Target, the TonB C-terminal domain-containing protein from Accumulibacter sp.: MADEPDILDGYLPTNELTVPPTPESPIVILPPEHPDWMQFKGHVTLVLYIGESGVIDKIHPENSNLPASIEKLAIDTFQNARMRAGERNGQPRKAKMKILVEFEAL

Starting design, a nanobody numbered sequentially from its first residue, and the first parent: EVQLVESGGGLVQPGGSLRLSCAASGVTSDNSIMGWFRQAPGKGREFVATHVSVGSTRRTNYADSVKGRFTISRDNAGNSVYLQMNSLRAEDTAVYYCLFLRLGLINLRPGLKYWGQGTQVTVSS

Modelled complex:
């Protein structure tokens, strides 16, 4: 079946990079205003596809147990982030990395 | 390394006021939550008030049971948090705990949560 599009080819996993991508500034999710989040516990892994310029081209969530609104908050927070591109042997390269986002009950 | 020291608890009559303080050491205050939780005998720890500082955003939240009576504030350096408690009631009797939560999602590092030792507030005639 040809259901795996090639548009994600060329994104190197971090173990194939000499320098991994890093954020240009801290990425911090502002908690939702309603205090129900204080009792909430959950997680999502975000797969970031980062271009050679440091722009995040795509975010794919996996293994999520978050409500849709909280998952969207996490995705949107990262979508607006700026990254320094990953490098392989001194050359900027497209990179794929996974970030675990956790919400822990207070 | 991180230490939270609460003070300001005590015995007060109903209708009275107290001001709790919590000084944090060993922390940086950027992108953090400080706040107050309380625990009455035989009960679980319950939320009282929080102060969120993320970038330039400052936001407070209160439990419904304390809205209008309690005010949380945080110093400009962000290392200390205060709880002004007015119109105290018998049901406010509890040990009050300071919370510091460092919000950090960078490099797969979840936020670090620290609690103080607690300060007793007793509201009694």
């Amino acid at each position: 079946m040809a259901d795996e599009p090639d548009i994600l080819d060329g994104y190197l996993p971090t173990n194939e990079l000499t320098v991994p991508p890093t954020p240009e500034s801290p990425i911090v999710i502002l908690p939702p205003e309603h205090p129900d989040w204080m009792q909430f516990k959950g997680h999502v892994t975000l797969v970031l596809y980062i271009g050679e310029s440091g722009v995040i081209d795509k975010i794919h969530p996996e293994n999520s147990n978050l409500p849709a609104s909280i998952e969207k908050l996490a995705i949107d927070t990262f979508q607006n982030a700026r990254m320094r591109a990953g490098e392989r042997n001194g050359q900027p390269r497209k990179a794929k990395m996974k970030i675990l986002v956790e919400f822990e009950a207070l | 390394e991180v230490q939270l020291v609460e003070s300001g608890g005590g015995l007060v009559q109903p209708g009275g006021s107290l001001r709790l303080s919590c000084a944090a050491s060993g922390v940086t205050s950027d992108n953090s939550i400080m706040g107050w939780f309380r625990q009455a005998p035989g009960k679980g720890r319950e939320f009282v008030a929080t102060h969120v500082s993320v970038g330039s955003t400052r936001r407070t939240n209160y439990a419904d049971s304390v809205k209008g009576r309690f005010t949380i504030s945080r110093d400009n350096a962000g290392n200390s948090v205060y709880l002004q408690m007015n119109s105290l009631r018998a049901e406010d009797t509890a040990v009050y705990y300071c919370l510091f939560l460092r919000l950090g999602l960078i490099n797969l590092r979840p936020g670090l949560k620290y609690w103080g030792q607690g300060t007793q507030v007793t509201v009694s005639s």

Structures and outcomes here are all computed: each round reports a predicted change in binding, and nothing has been measured.

## Round 1: positions 31 and 99

N to Q at position 31 (CDR1) and L to F at position 99 (CDR3) are together predicted to weaken binding, so the parent stays. In the parent, N31 rests against V28 of the target and L99 against L106, the target's last residue. The variant's complex is too uncertain to show what replaces those contacts. Both new side chains are larger, which may suit these spots poorly, but the two effects cannot be separated.

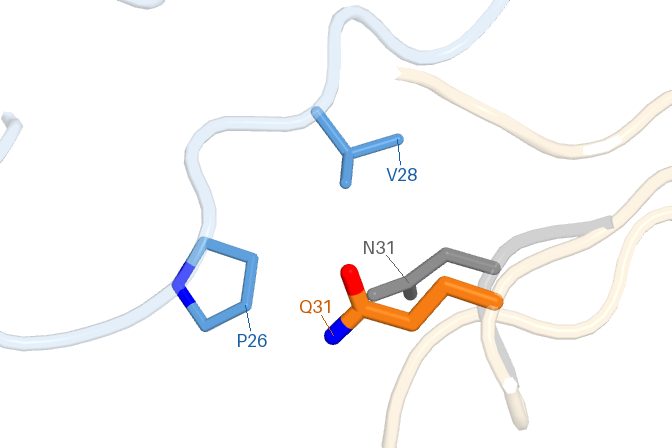
N to Q at position 31 near target P26 and V28, with the old side chain in gray, the new one in orange and the target's residues in blue. Only one of the repeated predictions is pictured each time, with dashes for its possible hydrogen bonds; only those that persist from model to model count as bonds in the text.

## Round 2: positions 50, 59, 103 and 106

With T to V at 50 and R to M at 59 in CDR2, and L to F at 103 and I to V at 106 in CDR3, the variant ranks far lower than the parent, which is kept. The parent's R59 side chain hydrogen-bonds to the backbone of target P31 and P32 and packs against L30 and E33. T50 meets M38, L103 meets V28 and P31, and I106 meets P23 and I27. No reliable contacts can be read for the variant. Methionine cannot replace arginine's charge or hydrogen bonds, a plausible part of the loss.

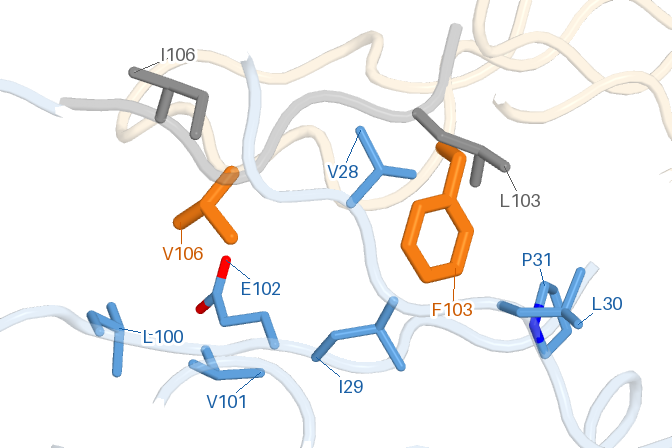
L to F at position 103 and I to V at position 106, laid onto the earlier design's pose, near target V28, I29, L30, P31, L100, V101 and E102.

## Round 3: positions 104 and 106

G to E at position 104 and I to F at position 106, both in CDR3, are predicted to strengthen binding, and both are carried forward. G104 has no lasting contact in the old parent; E104 of the binder now lies against target P26. F106 does not keep I106's contacts with P23 and I27. Nearby, the backbones of L103 and L105 gain hydrogen bonds with those of target I29 and I27, while T57 loses L30 and L103 loses V28. The new backbone pairing may account for the gain, though neither edit can be credited alone.

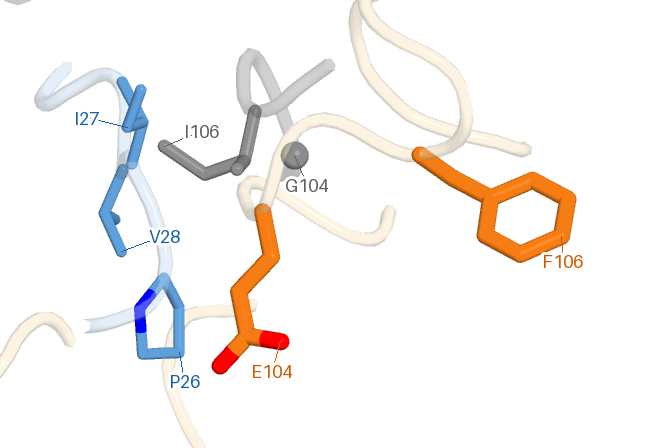
G to E at position 104 and I to F at position 106, with the old binder laid onto the new pose, near target P26, I27 and V28.

## Round 4: positions 103 and 109

Under L to K at position 103 and R to F at position 109, both in CDR3, the modelled interface deteriorates badly, and the parent is unchanged. L103 pairs through its backbone with target I29 and packs against P31; R109 has no steady partner. The variant gives no trustworthy view of either new residue. A charged lysine is probably a poor match for the greasy surroundings of L103, although the second edit may also contribute.

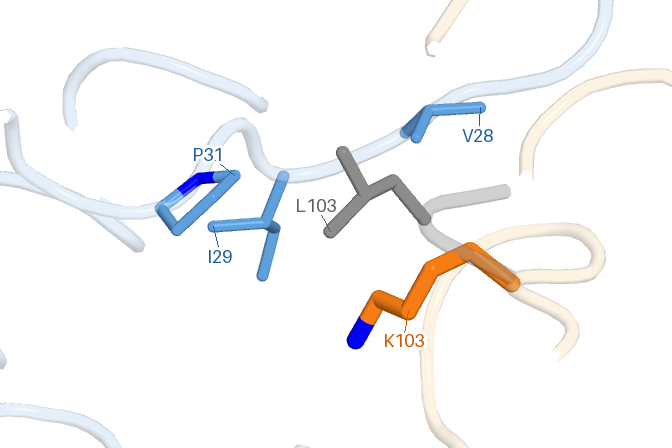
L to K at position 103 near target V28, I29 and P31.

## Round 5: positions 57, 105, 111 and 112

T to I at 57 (CDR2), with L to V at 105, G to A at 111 and L to K at 112 (all CDR3), ranks higher than the parent, and all four edits are carried forward. V105 keeps every contact of L105: the backbone hydrogen bond with target I27 and packing against I27, I29 and F78. I57 still only grazes L30, A111 comes lightly against E102 and E104 of the target, and K112 has no steady contact. K113 loses its packing against L106. These small shifts do not explain the improvement.

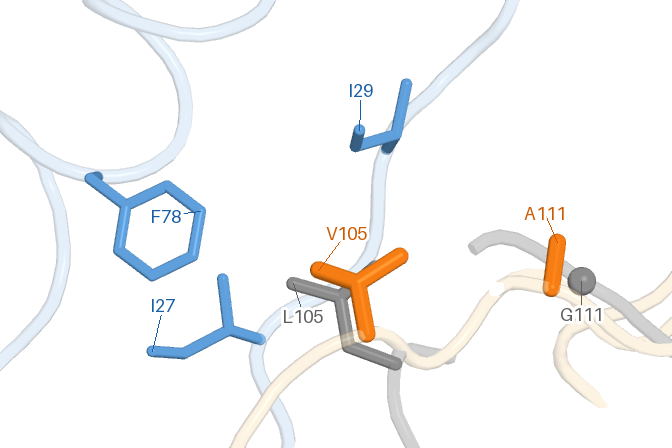
L to V at position 105 and G to A at position 111 near target I27, I29 and F78.

## Round 6: positions 103, 105, 106 and 110

L to P at 103, V to I at 105, F to W at 106 and P to Q at 110, all in CDR3, are predicted to weaken binding severely; the parent remains. Yet many contacts survive. P103 keeps the backbone bond with target I29 but trades P31 for V28, and I105 retains all of V105's contacts. F106, which in this parent packs against T22, P23, I27, M83, M97 and I99, gives way to a tryptophan that loses T22 and adds L48 and F78. Q110's side chain even gains a hydrogen bond to the backbone of L100, while R59 loses L30. The contacts leave the large drop unexplained.

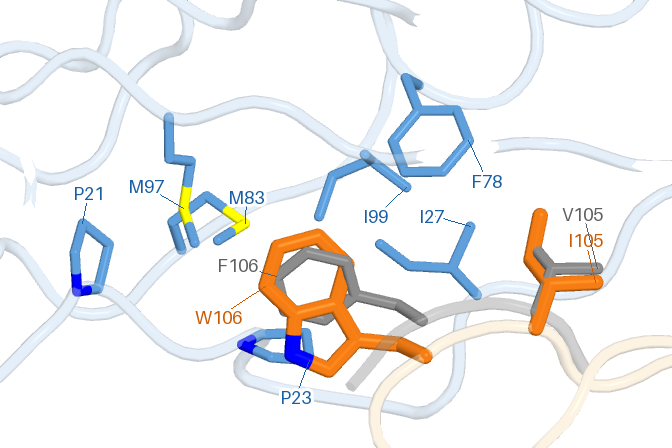
V to I at position 105 and F to W at position 106 near target P21, P23, I27, F78, M83, M97 and I99.

## Round 7: positions 50 and 106

T to V at position 50 (CDR2) and F to I at position 106 (CDR3) rank lower than the parent, which is retained. V50 still meets target M38, as T50 does. At 106, however, all the phenylalanine's contacts disappear, and neighboring V105 loses its packing against I27. The smaller, non-aromatic isoleucine may fill this greasy region less well, though position 50 is not ruled out.

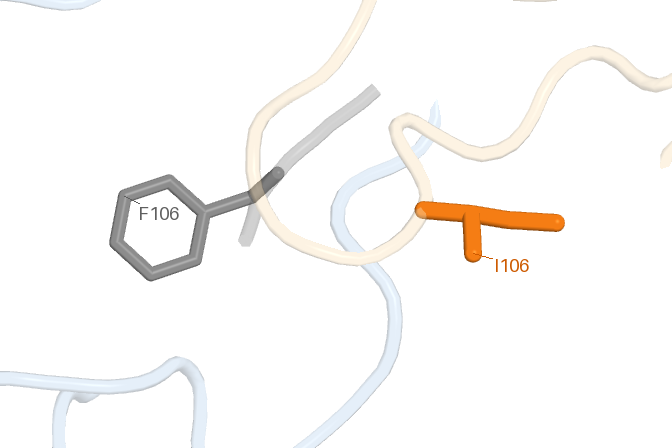
F to I at position 106, with the old binder laid onto the new pose and no target residue close enough to be drawn.

## Round 8: positions 103 and 105

For L to Y at position 103 and V to W at position 105, neighbors in CDR3, the predicted binding is far weaker, and the parent holds. Both original residues pair with the target through their backbones, L103 with I29 and V105 with I27, while their side chains pack against P31 and against I27, I29 and F78 respectively. The variant's placement is too unsure to tell what remains. Two much bulkier aromatic rings may not fit here.

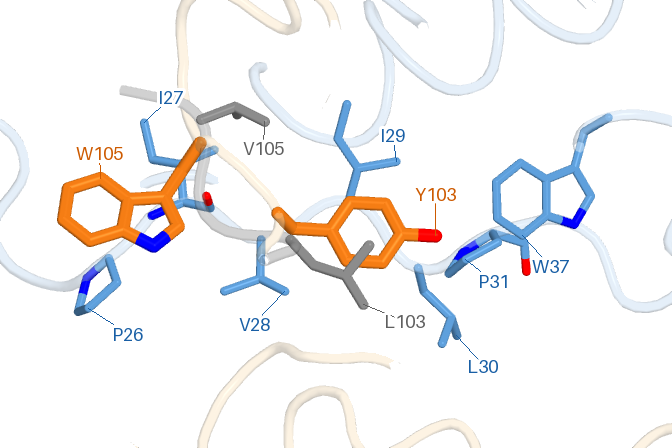
L to Y at position 103 and V to W at position 105, laid onto the earlier design's pose, near target P26, I27, V28, I29, L30, P31 and W37.

## Round 9: positions 104, 106, 107 and 113

E to L at 104, F to I at 106, N to V at 107 and K to L at 113, all in CDR3, make the modelled interface far worse, so none is kept. In the parent, K113 forms a salt bridge with target E104 and its side chain hydrogen-bonds to the backbone of A105. Binder E104 touches P26, F106 sits among greasy residues, and N107 just reaches P23. The new arrangement cannot be read with confidence. Uncharged leucine cannot form K113's salt bridge, a likely but not isolated cost.

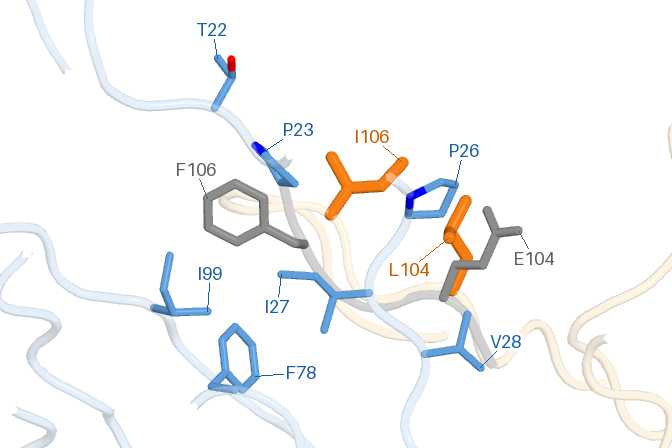
E to L at position 104 and F to I at position 106 near target T22, P23, P26, I27, V28, F78 and I99.

## Round 10: positions 101 and 107

L to S at position 101 and N to S at position 107, both in CDR3, are predicted to weaken binding, and the parent stands. L101 packs against target W37 and L106; S101 holds neither. N107's faint contact with P23 also goes, while K113 picks up packing against L106. Serine is small and polar, so lost hydrophobic contact at 101 is a reasonable, though unisolated, explanation.

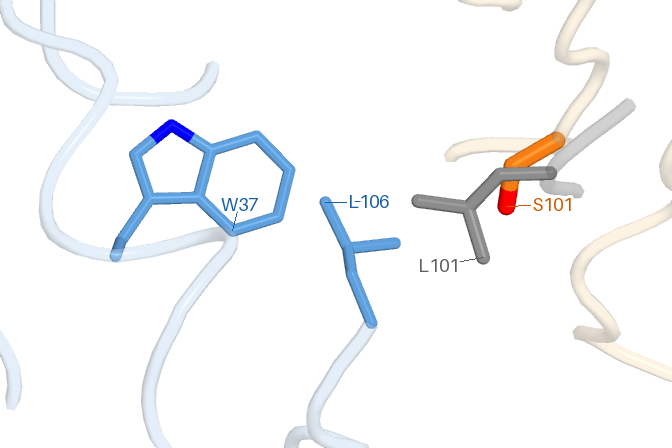
L to S at position 101 near target W37 and L106.

## Round 11: positions 31, 59, 101 and 105

Combining N to Y at 31 (CDR1), R to L at 59 (CDR2), and L to V at 101 and V to M at 105 (both CDR3) ranks far below the parent, which is unchanged. The parent uses N31 against target V28, R59 against L30 and E33 with a side-chain hydrogen bond to the backbone of P31, L101 against W37 and L106, and V105 against I27, I29 and F78. None can be followed reliably into the variant. Leucine at 59 lacks arginine's charge and hydrogen bonding, one possible contributor among four.

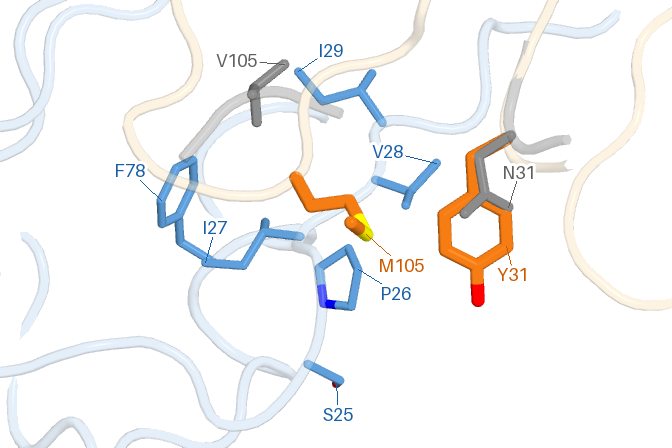
N to Y at position 31 and V to M at position 105, laid onto the earlier design's pose, near target S25, P26, I27, V28, I29 and F78.

## Round 12: positions 107 and 113

N to K at position 107 and K to L at position 113, both in CDR3, are together predicted to weaken binding greatly, leaving the parent in place. K107 loses N107's light touch on target P23. L113 gives up the salt bridge with E104 and the hydrogen bond to the backbone of A105, packing against L106 instead. That greasy contact probably does not repay the lost charge pairing, though the edit at 107 clouds the comparison.

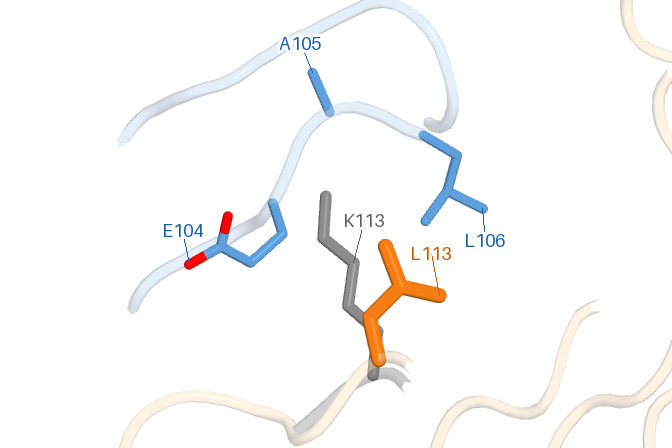
K to L at position 113 near target E104, A105 and L106.

## Round 13: positions 105 and 112

V to N at position 105 and K to N at position 112, both in CDR3, rank lower than the parent, so neither is carried on. The binder shifts on the target. N105 loses the backbone hydrogen bond with I27 and the packing against I27, I29 and F78; position 112 has no steady contact before or after. L103 loses its backbone bond with I29 and turns to V28, while L108 gains W37 and a backbone bond with E102. Polar asparagine is likely a poor substitute for valine in this hydrophobic setting.

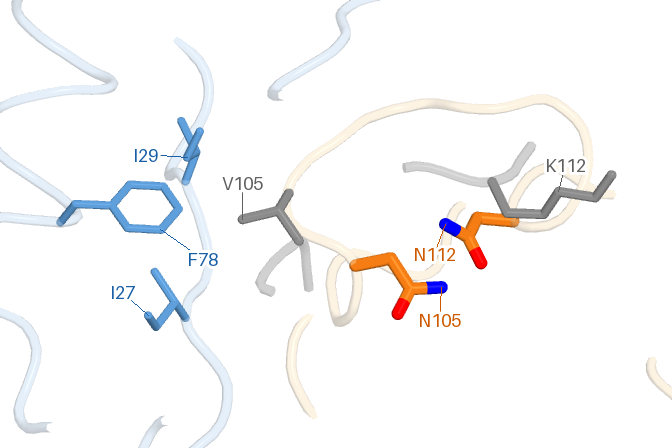
V to N at position 105 and K to N at position 112 near target I27, I29 and F78.

## Round 14: position 33

I to L at position 33, in CDR1, is predicted to strengthen binding and is carried forward. Both side chains pack against target W37, and no other contact change stands out. As the only edit, it can be credited with the gain. Leucine and isoleucine are equally greasy and similar in size, so a slightly better fit of leucine's shape is possible, but the contacts do not show it.

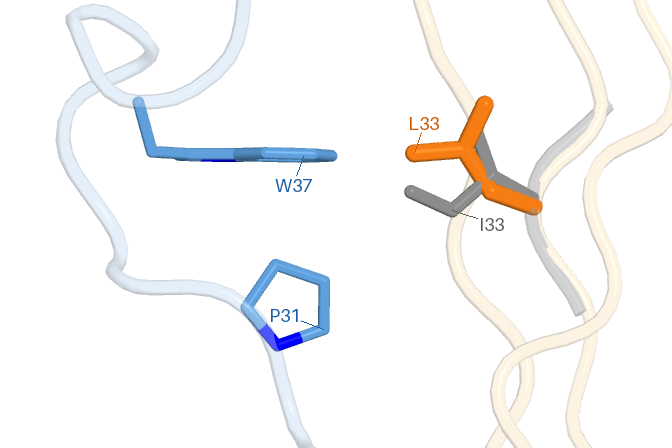
I to L at position 33 near target P31 and W37.

## Round 15: positions 56 and 102

With S to T at position 56 (CDR2) and R to S at position 102 (CDR3), the modelled interface improves, and both edits join the parent. Neither position has a steady target contact before or after, so the contacts offer no explanation. The benefit may be indirect, and it cannot be assigned to one edit.

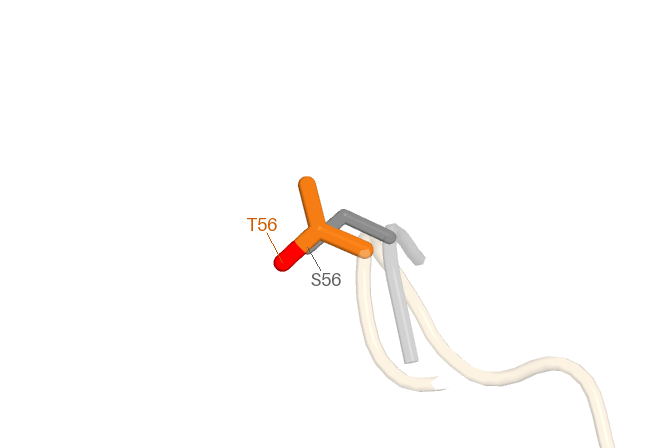
S to T at position 56, with no target residue close enough to be drawn.

## Round 16: positions 52 and 101

V to A at position 52 (CDR2) and L to Y at position 101 (CDR3) rank far lower than the parent, which is kept. V52's slight contact with target L30 and P31 vanishes, and Y101 exchanges W37 for L106. Losses spread further: F47 no longer packs against P35, and N61's side chain drops its hydrogen bond to the backbone of E33. The bulkier, partly polar tyrosine may disturb the fit, but the smaller alanine could matter too.

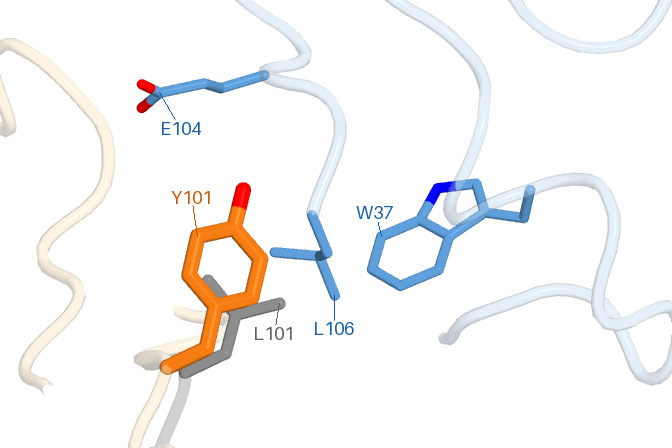
L to Y at position 101 near target W37, E104 and L106.

## Round 17: positions 50 and 59

T to F at position 50 and R to V at position 59, both in CDR2, are predicted to weaken binding by a wide margin; the parent is unaltered. F50 still packs against target M38. V59, however, loses L30, E33 and the hydrogen bond to the backbone of P31, with only a new V52 contact on P31 in return. Valine has neither arginine's reach nor its charge, which probably hurts, though F50 may add to the damage.

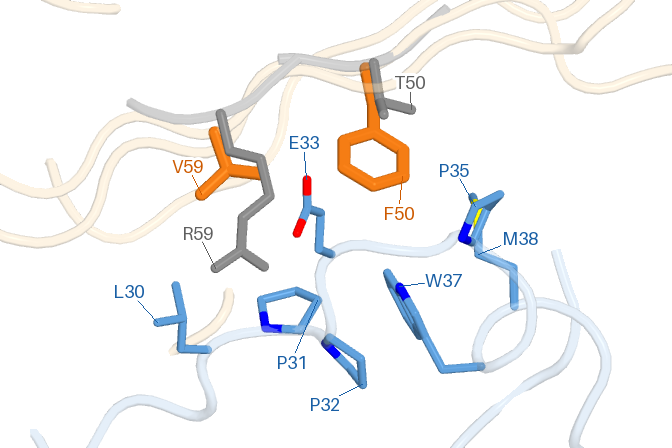
T to F at position 50 and R to V at position 59 near target L30, P31, P32, E33, P35, W37 and M38.

## Round 18: positions 99, 103, 106 and 108

L to F at 99, L to I at 103, F to E at 106 and L to T at 108, all in CDR3, leave the modelled interface far worse, and the parent stays. F99 keeps target L106, I103 keeps the backbone bond with I29 but swaps P31 for V28, and T108 packs against L100. E106 loses everything F106 held: P23, I27, M83, M97 and I99. L101 also leaves W37. A negative charge is a likely misfit among those hydrophobic residues, though three other edits share the result.

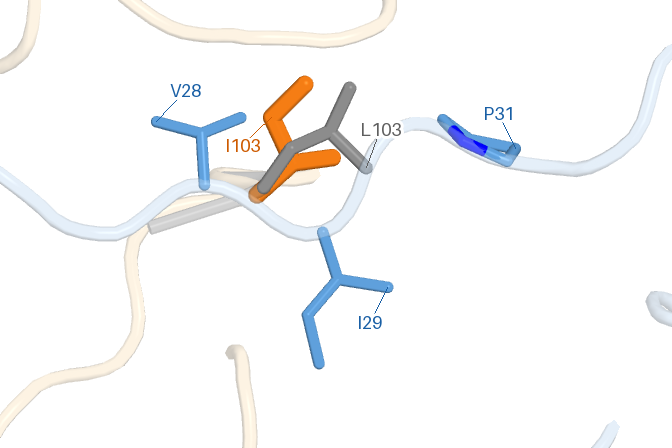
L to I at position 103 near target V28, I29 and P31.

## Round 19: positions 105 and 110

V to F at position 105 and P to V at position 110, both in CDR3, rank lower than the parent, and neither is adopted. F105 keeps the backbone hydrogen bond with target I27 and the packing against I29, but its side chain loses I27 and F78. F106 also loses I99, while V110 gains E102. The larger ring at 105 may fit less neatly than valine, with the effect of position 110 unresolved.

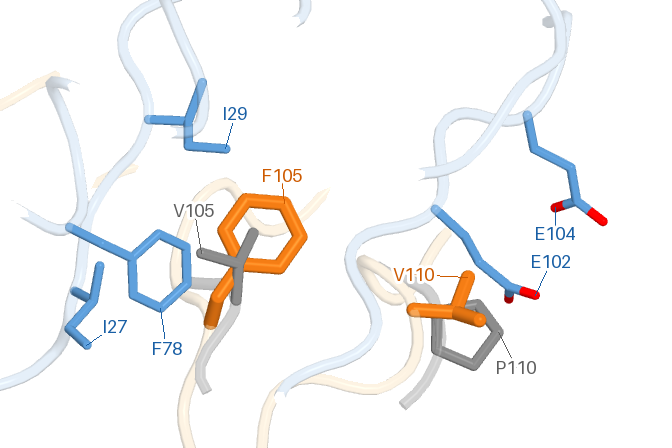
V to F at position 105 and P to V at position 110 near target I27, I29, F78, E102 and E104.

## The best design

The best design overall is the parent that emerges from round 15, predicted to bind far more strongly than the start: EVQLVESGGGLVQPGGSLRLSCAASGVTSDNSLMGWFRQAPGKGREFVATHVSVGTIRRTNYADSVKGRFTISRDNAGNSVYLQMNSLRAEDTAVYYCLFLSLEVFNLRPAKKYWGQGTQVTVSS

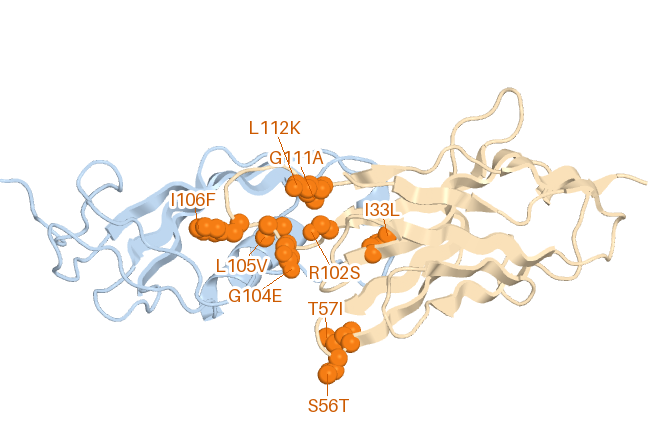
The whole final complex, with the target in pale blue, the binder in pale orange and the side chains that differ from the start as orange spheres.

## What this target wants from a binder

The predictions favor a mostly hydrophobic CDR3 framed by a few polar anchors. L103 and V105 pair through their backbones with target I29 and I27. Every replacement tried at 103 (F, K, P, Y and I) comes in a variant that ranks far lower, and I, W, M, N and F at 105 also accompany losses. F106 suits the greasy patch of P23, I27, M83, M97 and I99; I, W and E there all appear in weaker variants. L101, facing W37, is best left as leucine, since S, V and Y fare no better.

Two positive side chains look important. R59 reaches L30, E33 and the backbone of P31, and variants with M, L or V all rank far lower. K113 pairs with target E104, and both variants carrying leucine there fall far behind.

Most of these edits were modelled in company, so the lessons are patterns, not isolated effects. Only leucine at 33, against W37, is supported on its own. Binder E104, beside P26, enters with F106 in a stronger design, but its own share is unknown.

The predictions therefore favor keeping medium-sized greasy side chains at 101, 103 and 105, an aromatic ring at 106 and positive charge at 59 and 113. They advise against putting charge at 103 or 106, or small or polar residues at 101 and 105. Contacts alone are an incomplete guide: some improvements barely change them, and one much weaker variant keeps most of them.